Designing a nanobody against a bacterial stress-response A/B barrel domain-containing protein

Target sequence: MIKHIVMFKLKNNANGQSKEANAVELKKLLEQLNGKIDGLLSLEVGLPLTSDIPNYSNADAILYSELENAQALENYYPHPEHVKVLPFVKSVISERRVVDYEI

Starting nanobody (both chains are numbered sequentially): QLQLVESGGGLVQAGGSMRLSCAASGSISVYVMGWHRQAPGKQRELVAAIYGGSAIDDDSVKGRFTISRDNTKNTVYLQMNSLKVEDTAVYYCARYENGDILTIYWGQGTQVTVSS

Predicted structure:
């Protein structure tokens, strides 16, 4: 099994929306990939705890996903459902860090 | 700076075939490459994408279009078969970056016109 993990930093404003509104939309669009891509076993997007809970979050969102194997990962990247989300992702993020690892 | 140059567009009869090319000024091998199209009055939409050995067309073209690439020539292709009037659009090549900053590079586009 392969974990595909992405941490995002978001722009303060994009598309006429706040960072917080764009994070919610990012979560929605990415989580809608569940059930649409063969070999994508699970995908969730986490948003940081709010400031009323002490925490050390310094990223604005995390994608936490699991793919069946290396072939599923290779199919995931060009999959039309995934590629269709990338223009929105590009429009709202300022930075990302990606790690793919096997378990 | 990366340049993507599309070619091979033109006028074609419905039911015909056409092959588009996208010459990149840099490497394509480790990137998602895609073809998009924009019909008059419509939004730009994905047609097909390729990464590694995985080439996948969008459902909107239902197996009529095939994306491929030649990494030694830094060139991506779109083979279009069984063309319909509805396929009339400007076709754009794209390279999706996978670095710290997600960047999408677009070509200038090539017109495809399908006549009945």
């Amino acid at each position: 099994m392969i974990k595909h993990i992405v941490m995002f930093k978001l722009k303060n404003n994009a598309n006429g929306q706040s960072k917080e509104a764009n994070a919610v939309e990012l979560k929605k669009l990415l989580e809608q990939l569940n059930g649409k891509i063969d070999g994508l076993l699970s995908l969730e997007v986490g948003l940081p705890l709010t400031s009323d809970i002490p925490n050390y979050s310094n990223a604005d969102a995390i994608l936490y996903s699991e793919l069946e194997n290396a072939q599923a990962l290779e199919n995931y990247y060009p999959h039309p459902e995934h590629v269709k989300v990338l223009p929105f992702v590009k429009s709202v993020i300022s930075e990302r860090r990606v790690v793919d690892y096997e378990i | 700076q990366l340049q993507l140059v599309e070619s091979g567009g033109g006028l074609v009869q419905a039911g015909g075939s056409m092959r588009l090319s996208c010459a990149a000024s840099g490497s394509i091998s480790v990137y998602v490459m895609g073809w998009h199209r924009q019909a008059p009055g419509k939004q730009r939409e994905l047609v097909a994408a390729i990464y590694g050995g995985s080439a996948i067309d969008d459902d909107s073209v239902k197996g009529r279009f095939t994306i491929s690439r030649d990494n030694t020539k830094n060139t991506v292709y779109l083979q279009m078969n069984s063309l319909k009037v509805e396929d009339t659009a400007v076709y754009y090549c794209a390279r999706y970056e996978n670095g710290d900053i997600l960047t999408i590079y677009w070509g200038q586009g090539t017109q495809v016109t399908v006549s009945s």

Every structure described here, and every gain, loss or lack of change in binding, is computed rather than measured.

1. Q: What do p.Ser54Lys and p.Asp58Tyr, both in the nanobody's CDR2, do together? A: The candidate is expected to be a much weaker binder than the starting design, which remains the current lead. Ser54 hydrogen-bonds to target Asn75, and Asp58 forms a salt bridge with target Lys84. Losing these pairings may explain the drop, but the mutant cannot be placed reliably on the target.

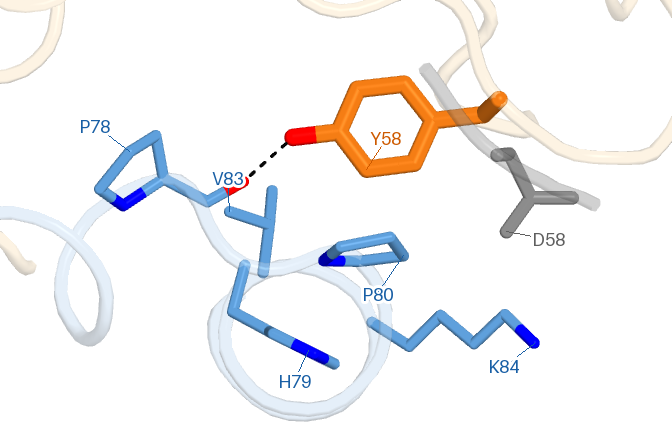
Position 58 with p.Asp58Tyr, near target Pro80, Val83 and Lys84, with the old side chain gray, the new one orange and target residues blue. Each close-up shows one of several predicted models, with close polar atoms joined by dashes; the description keeps to bonds found in a majority of the models.

2. Q: How do p.Gly52His and p.Asp57Val in CDR2 fare? A: A much weaker binder is expected. Nanobody Gly52 and Asp57 only graze target Glu74 and Pro80, respectively, and no dependable model of the new complex emerges. Such light contacts do not explain the loss.

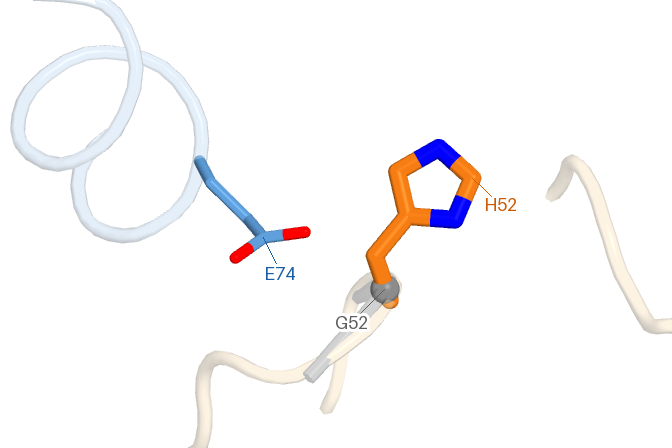
The p.Gly52His mutation, overlaid on the earlier pose, beside target Glu74.

3. Q: What follows from p.Tyr51Phe in CDR2? A: This candidate is expected to be a stronger binder and becomes the current lead. Phe51 rests against target Glu74, Tyr77 and Pro78, just as tyrosine does. Only the hydroxyl is removed, which suggests that this largely nonpolar patch suits a ring with no polar group to bury.

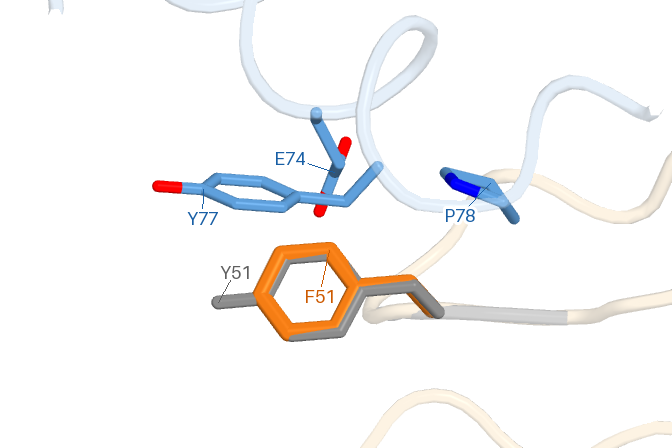
The p.Tyr51Phe mutation with target Glu74, Tyr77 and Pro78.

4. Q: What about p.Ser54Asp in CDR2 with p.Asn98Arg in CDR3? A: The pair is expected to make a far weaker binder. In the current lead, Ser54 touches target Glu74 and Asn75, while Asn98 hydrogen-bonds to target Arg96. The new contacts are uncertain, but each mutation could bring like charges together: aspartate near Glu74, and arginine near Arg96.

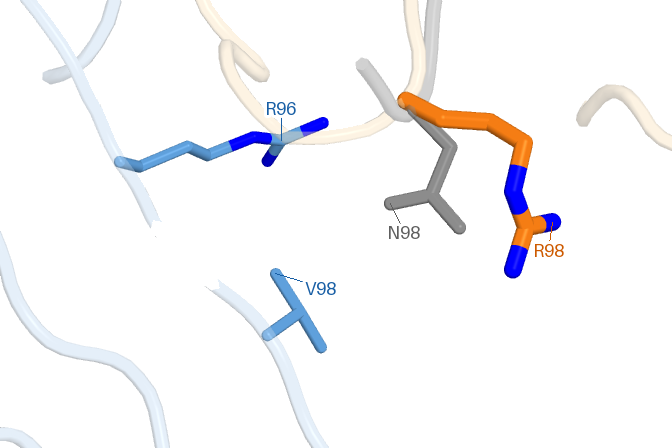
The p.Asn98Arg mutation, overlaid on the earlier pose, near target Arg96 and Val98.

5. Q: How does CDR2 respond to p.Gly53Pro and p.Ser54Gly? A: Expected binding is much weaker. The lead's Gly53 backbone hydrogen-bonds to target Glu74, next to the bond between Ser54 and target Asn75. Proline has no backbone NH and glycine no hydroxyl, so both bonds may suffer, although the mutant's placement is unresolved.

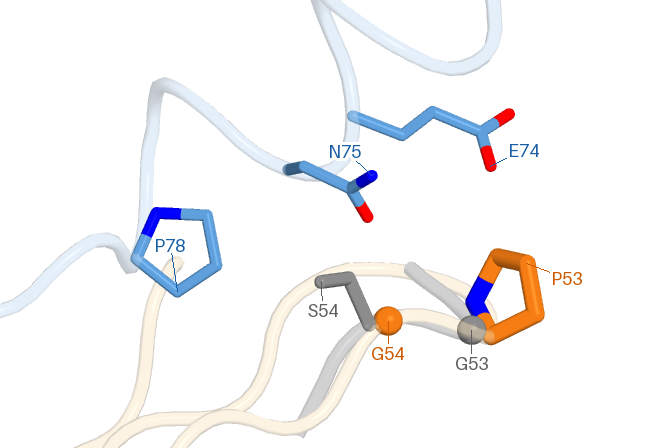
The p.Gly53Pro and p.Ser54Gly mutations with target Glu74, Asn75 and Pro78.

6. Q: What does p.Asp58Ile in CDR2 do? A: It is expected to give a much weaker binder. Asp58 lies against target Pro80 and pairs with target Lys84, whereas the isoleucine version has no convincing bound arrangement. Isoleucine, like the earlier tyrosine, cannot form that salt bridge, so the negative charge probably matters.

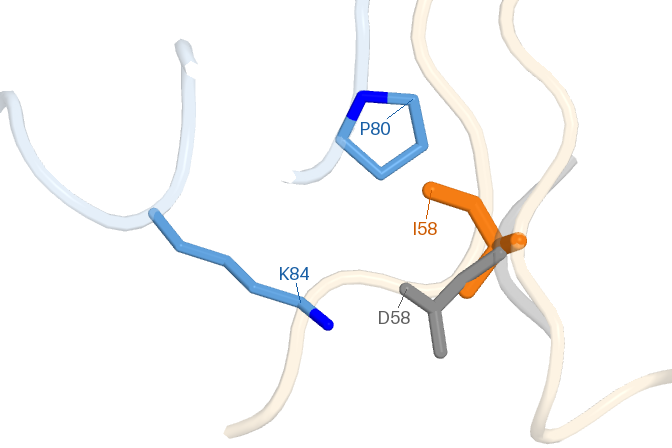
The p.Asp58Ile mutation, overlaid on the earlier pose, near target Pro80 and Lys84.

7. Q: What happens with p.Ser54Tyr in CDR2 and p.Gly99Glu in CDR3? A: The prediction is a far weaker binder. Position 54 leaves target Glu74 and Asn75 for Pro80, and Glu99 finds no steady partner where glycine brushes target Arg96. Nanobody Ile101 gains contact with target Tyr77 and Leu86, but Asp58 leaves target Pro80, and the backbone bonds from Gly53 to target Glu74 and from Asp100 to target Arg96 disappear. The nanobody appears to shift as a whole.

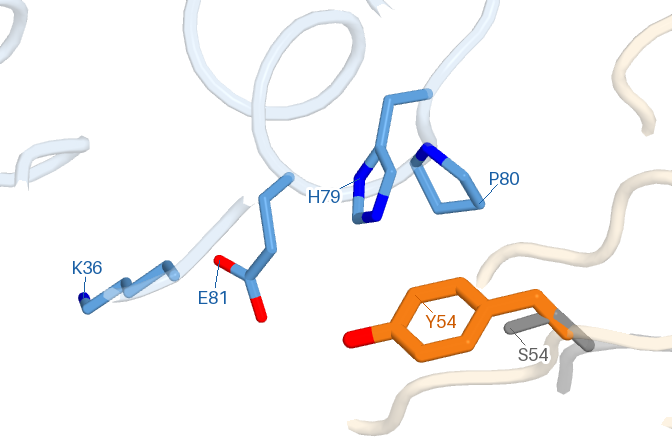
The p.Ser54Tyr mutation, with the old binder overlaid on the new pose, near target His79, Pro80 and Glu81.

8. Q: How do p.Ala49Ile in CDR2 and p.Gly99Tyr in CDR3 compare with the current lead? A: Together they are expected to yield a much weaker binder. Ala49 sits against target Pro78, and Gly99 skims target Arg96. Either larger side chain might crowd the interface, but there is no trustworthy structure to show this.

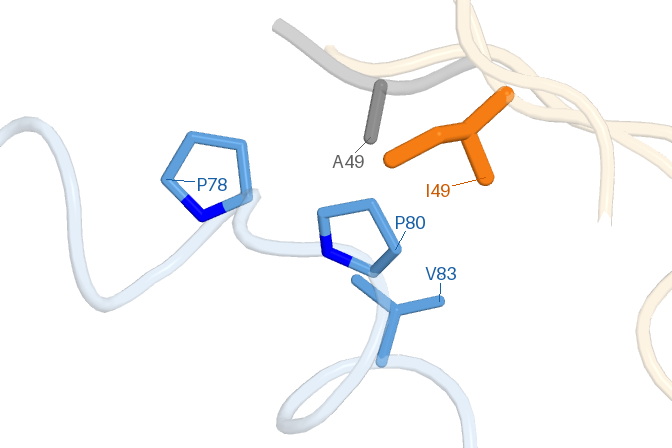
The p.Ala49Ile mutation with target Pro78, Pro80 and Val83.

9. Q: What does p.Ser54Tyr do alone? A: This candidate is expected to bind far more weakly, so the mutation is harmful even without p.Gly99Glu. Its position on the target is unclear. A bulky ring probably cannot reproduce serine's close fit against target Glu74 and Asn75, or its hydrogen bond to the latter.

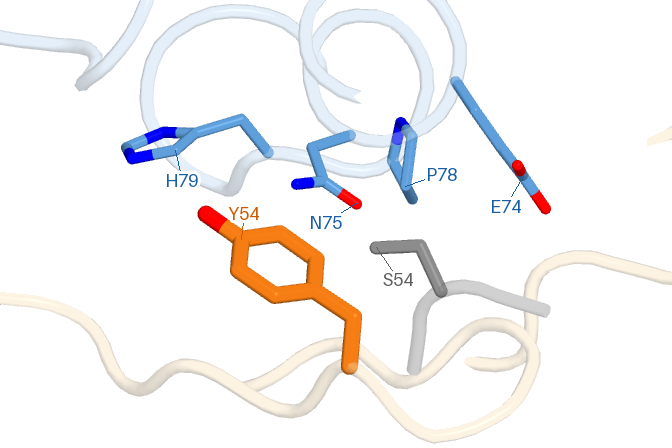
The p.Ser54Tyr mutation with target Glu74, Asn75, Pro78 and His79.

10. Q: What comes of p.Val32Ser in CDR1 and p.Leu102Met in CDR3? A: A far weaker binder is predicted. Val32 contacts target Tyr77 and Pro78, while Leu102 contacts target Leu86, Val89, Lys90 and Arg96. Serine offers less nonpolar surface and methionine is more flexible, so either could loosen the packing, though their contacts cannot be assigned.

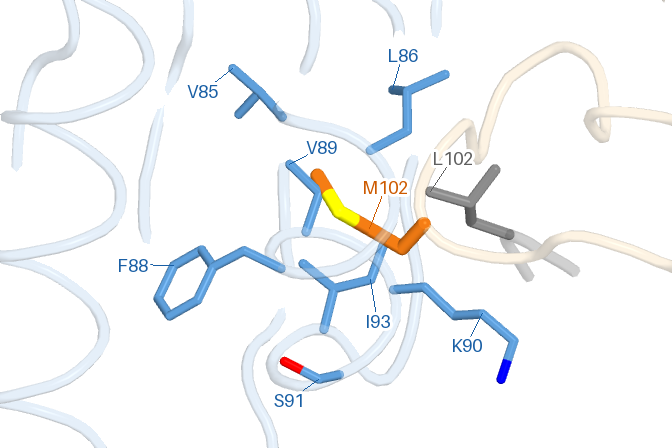
The p.Leu102Met mutation, overlaid on the earlier pose, near target Leu86, Val89, Lys90 and Ile93.

11. Q: How does p.Phe51Met in CDR2 fare? A: Methionine is expected to make a much weaker binder. The candidate has no well-defined pose to compare with that of Phe51 on target Glu74, Tyr77 and Pro78. Being nonpolar is apparently not enough here, and the flat, rigid ring may matter.

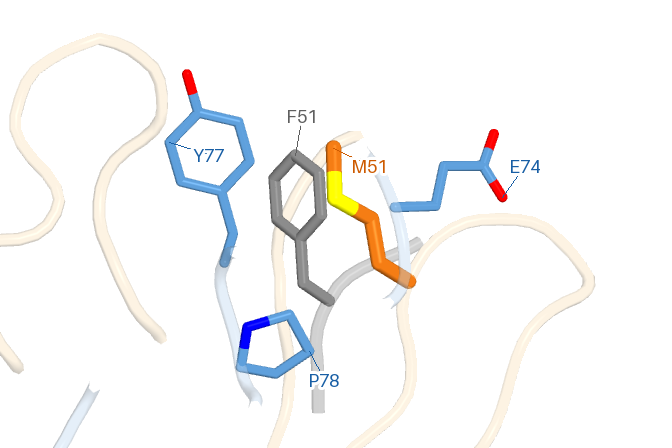
The p.Phe51Met mutation with target Glu74, Tyr77 and Pro78.

12. Q: What is the effect of p.Gly52Asn in CDR2 with p.Gly99Gln in CDR3? A: Predicted binding falls sharply. The two glycines make only glancing contact with target Glu74 and Arg96, respectively, and the mutant complex is uncertain. Contacts leave this unexplained, although either loop may need glycine's backbone freedom.

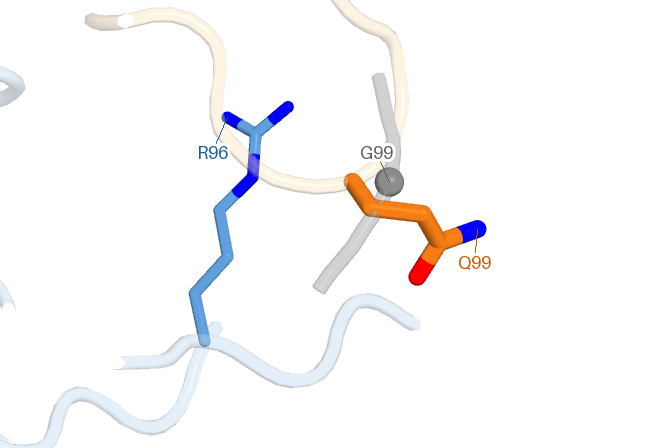
The p.Gly99Gln mutation, overlaid on the earlier pose, beside target Arg96.

13. Q: What about p.Phe51Arg in CDR2? A: The result is expected to be a much weaker binder. A flexible, charged side chain replaces the ring lying on target Glu74, Tyr77 and Pro78, and no reliable pose results. Any attraction to Glu74 seemingly fails to make up for the lost aromatic packing.

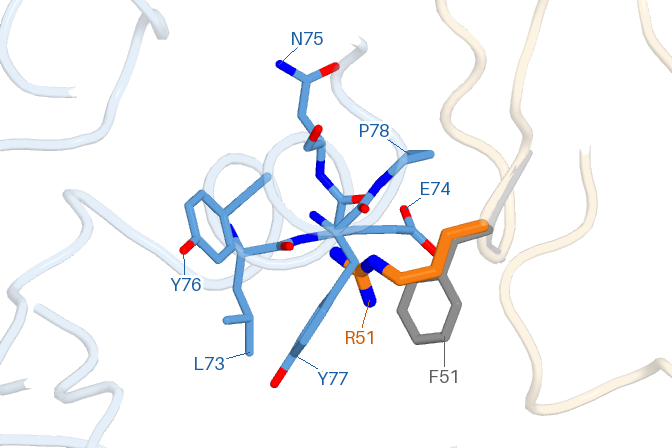
The p.Phe51Arg mutation, overlaid on the earlier pose, near target Glu74, Tyr77 and Pro78.

14. Q: How does CDR3 respond to p.Asp100Phe and p.Ile104Leu? A: Expected binding is about the same, and the current lead stays. Phe100 keeps the backbone bond to target Arg96 and adds contact with target Glu95 and Arg97. Position 104 retains target Lys90 but loses Pro87, and nanobody Leu102 loses target Leu86. Gains and losses may cancel.

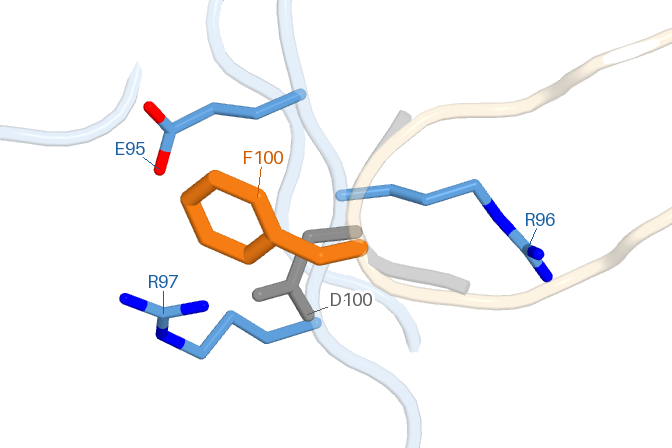
The p.Asp100Phe mutation with target Glu95, Arg96 and Arg97.

15. Q: What does p.Asp100Glu in CDR3 do? A: A much stronger binder is expected, and it becomes the current lead. Glu100 keeps the backbone bond to target Arg96 and now lies against target Arg97, forming a salt bridge, probably thanks to its extra methylene. Nanobody Ile101 also gains contact with target Glu95. These gains seem to outweigh the like charge of Glu95 near Glu100, and the parting of Leu102 from target Leu86.

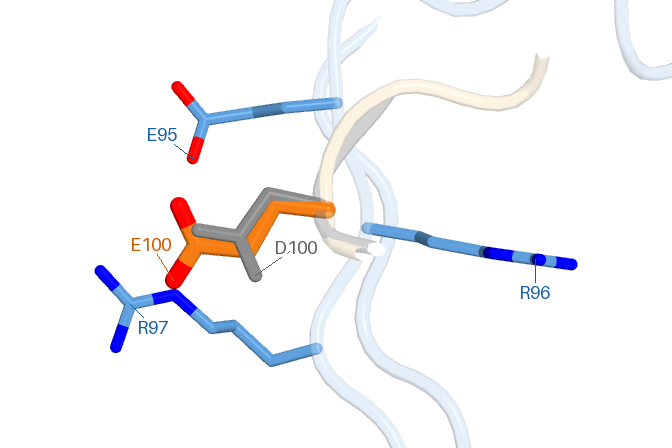
The p.Asp100Glu mutation with target Glu95, Arg96 and Arg97.

16. Q: What follows from p.Glu100Asn at the same position? A: This candidate is expected to be a far weaker binder. The backbone bond to target Arg96 survives, but the packing and salt bridge with target Arg97 vanish, as does the contact between Ile101 and target Glu95. This supports the idea that position 100 benefits from reach and negative charge together.

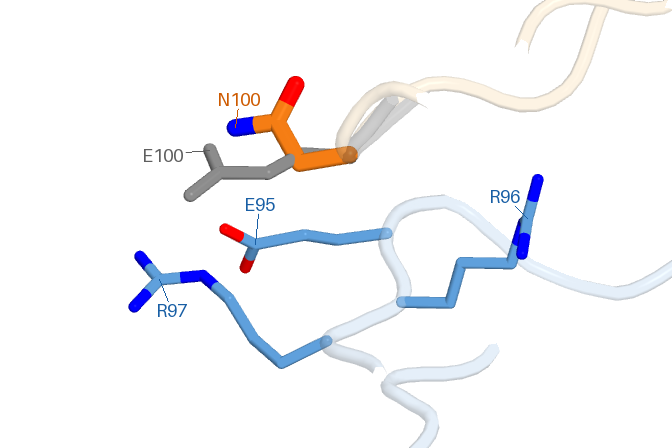
The p.Glu100Asn mutation with target Glu95, Arg96 and Arg97.

17. Q: How do p.Ile56Lys in CDR2 and p.Asn98Leu in CDR3 fare? A: They are expected to give a stronger binder, and both are kept. Lys56 retains target Asn75 and Pro80 while trading His79 for Pro78. Where Asn98 only brushes target Arg96, Leu98 makes a backbone hydrogen bond to it and settles against target Tyr77 and Leu86. Nanobody Glu97 loses its backbone bond to target Arg96, and Ile101 leaves target Glu95. The new nonpolar packing plausibly helps, but neither mutation is tested alone.

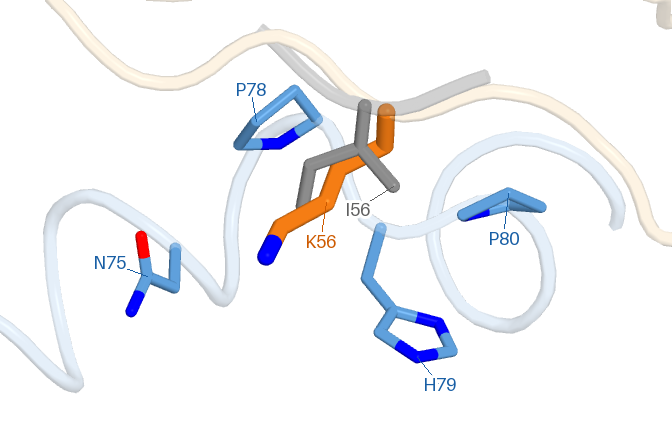
The p.Ile56Lys mutation with target Asn75, Pro78, His79 and Pro80.

The best design overall carries p.Tyr51Phe, p.Ile56Lys, p.Asn98Leu and p.Asp100Glu. Its interface is modelled with confidence, and it is expected to be a much stronger binder than the starting nanobody.

Final sequence: QLQLVESGGGLVQAGGSMRLSCAASGSISVYVMGWHRQAPGKQRELVAAIFGGSAKDDDSVKGRFTISRDNTKNTVYLQMNSLKVEDTAVYYCARYELGEILTIYWGQGTQVTVSS

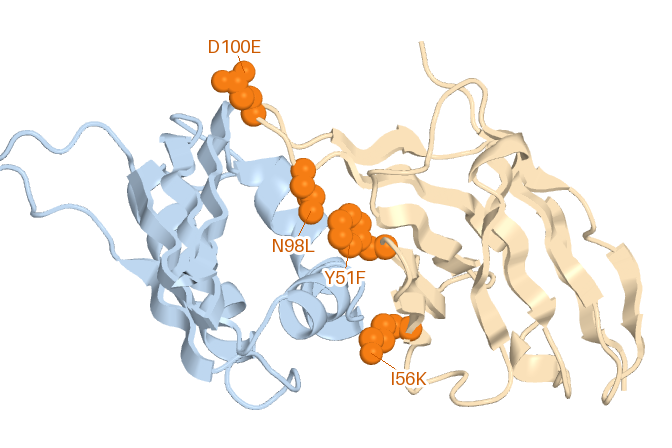
The final complex, with the target pale blue, the nanobody pale orange and the side chains that differ from the start as orange spheres.

Along target residues Glu74 to Lys84, the predictions favor a precisely fitting CDR2. This means a nonpolar aromatic ring at nanobody position 51, small Gly53 and Ser54 hydrogen-bonding to target Glu74 and Asn75, and an acidic residue at 58 facing target Lys84.

In CDR3, they favor glutamate at 100, bonded to the target's strand at Arg96 and long enough to pair with target Arg97. Nanobody Tyr96, Leu98, Leu102 and Ile104 cover the largely nonpolar surface around target Leu86, Pro87 and Val89, although Leu98 is supported only together with Lys56.

The predictions argue against methionine or arginine at nanobody position 51, tyrosine at 54, isoleucine at 58 and asparagine at 100. Replacing Gly52, Gly53 or Gly99 also looks risky, though that evidence comes only from paired mutations.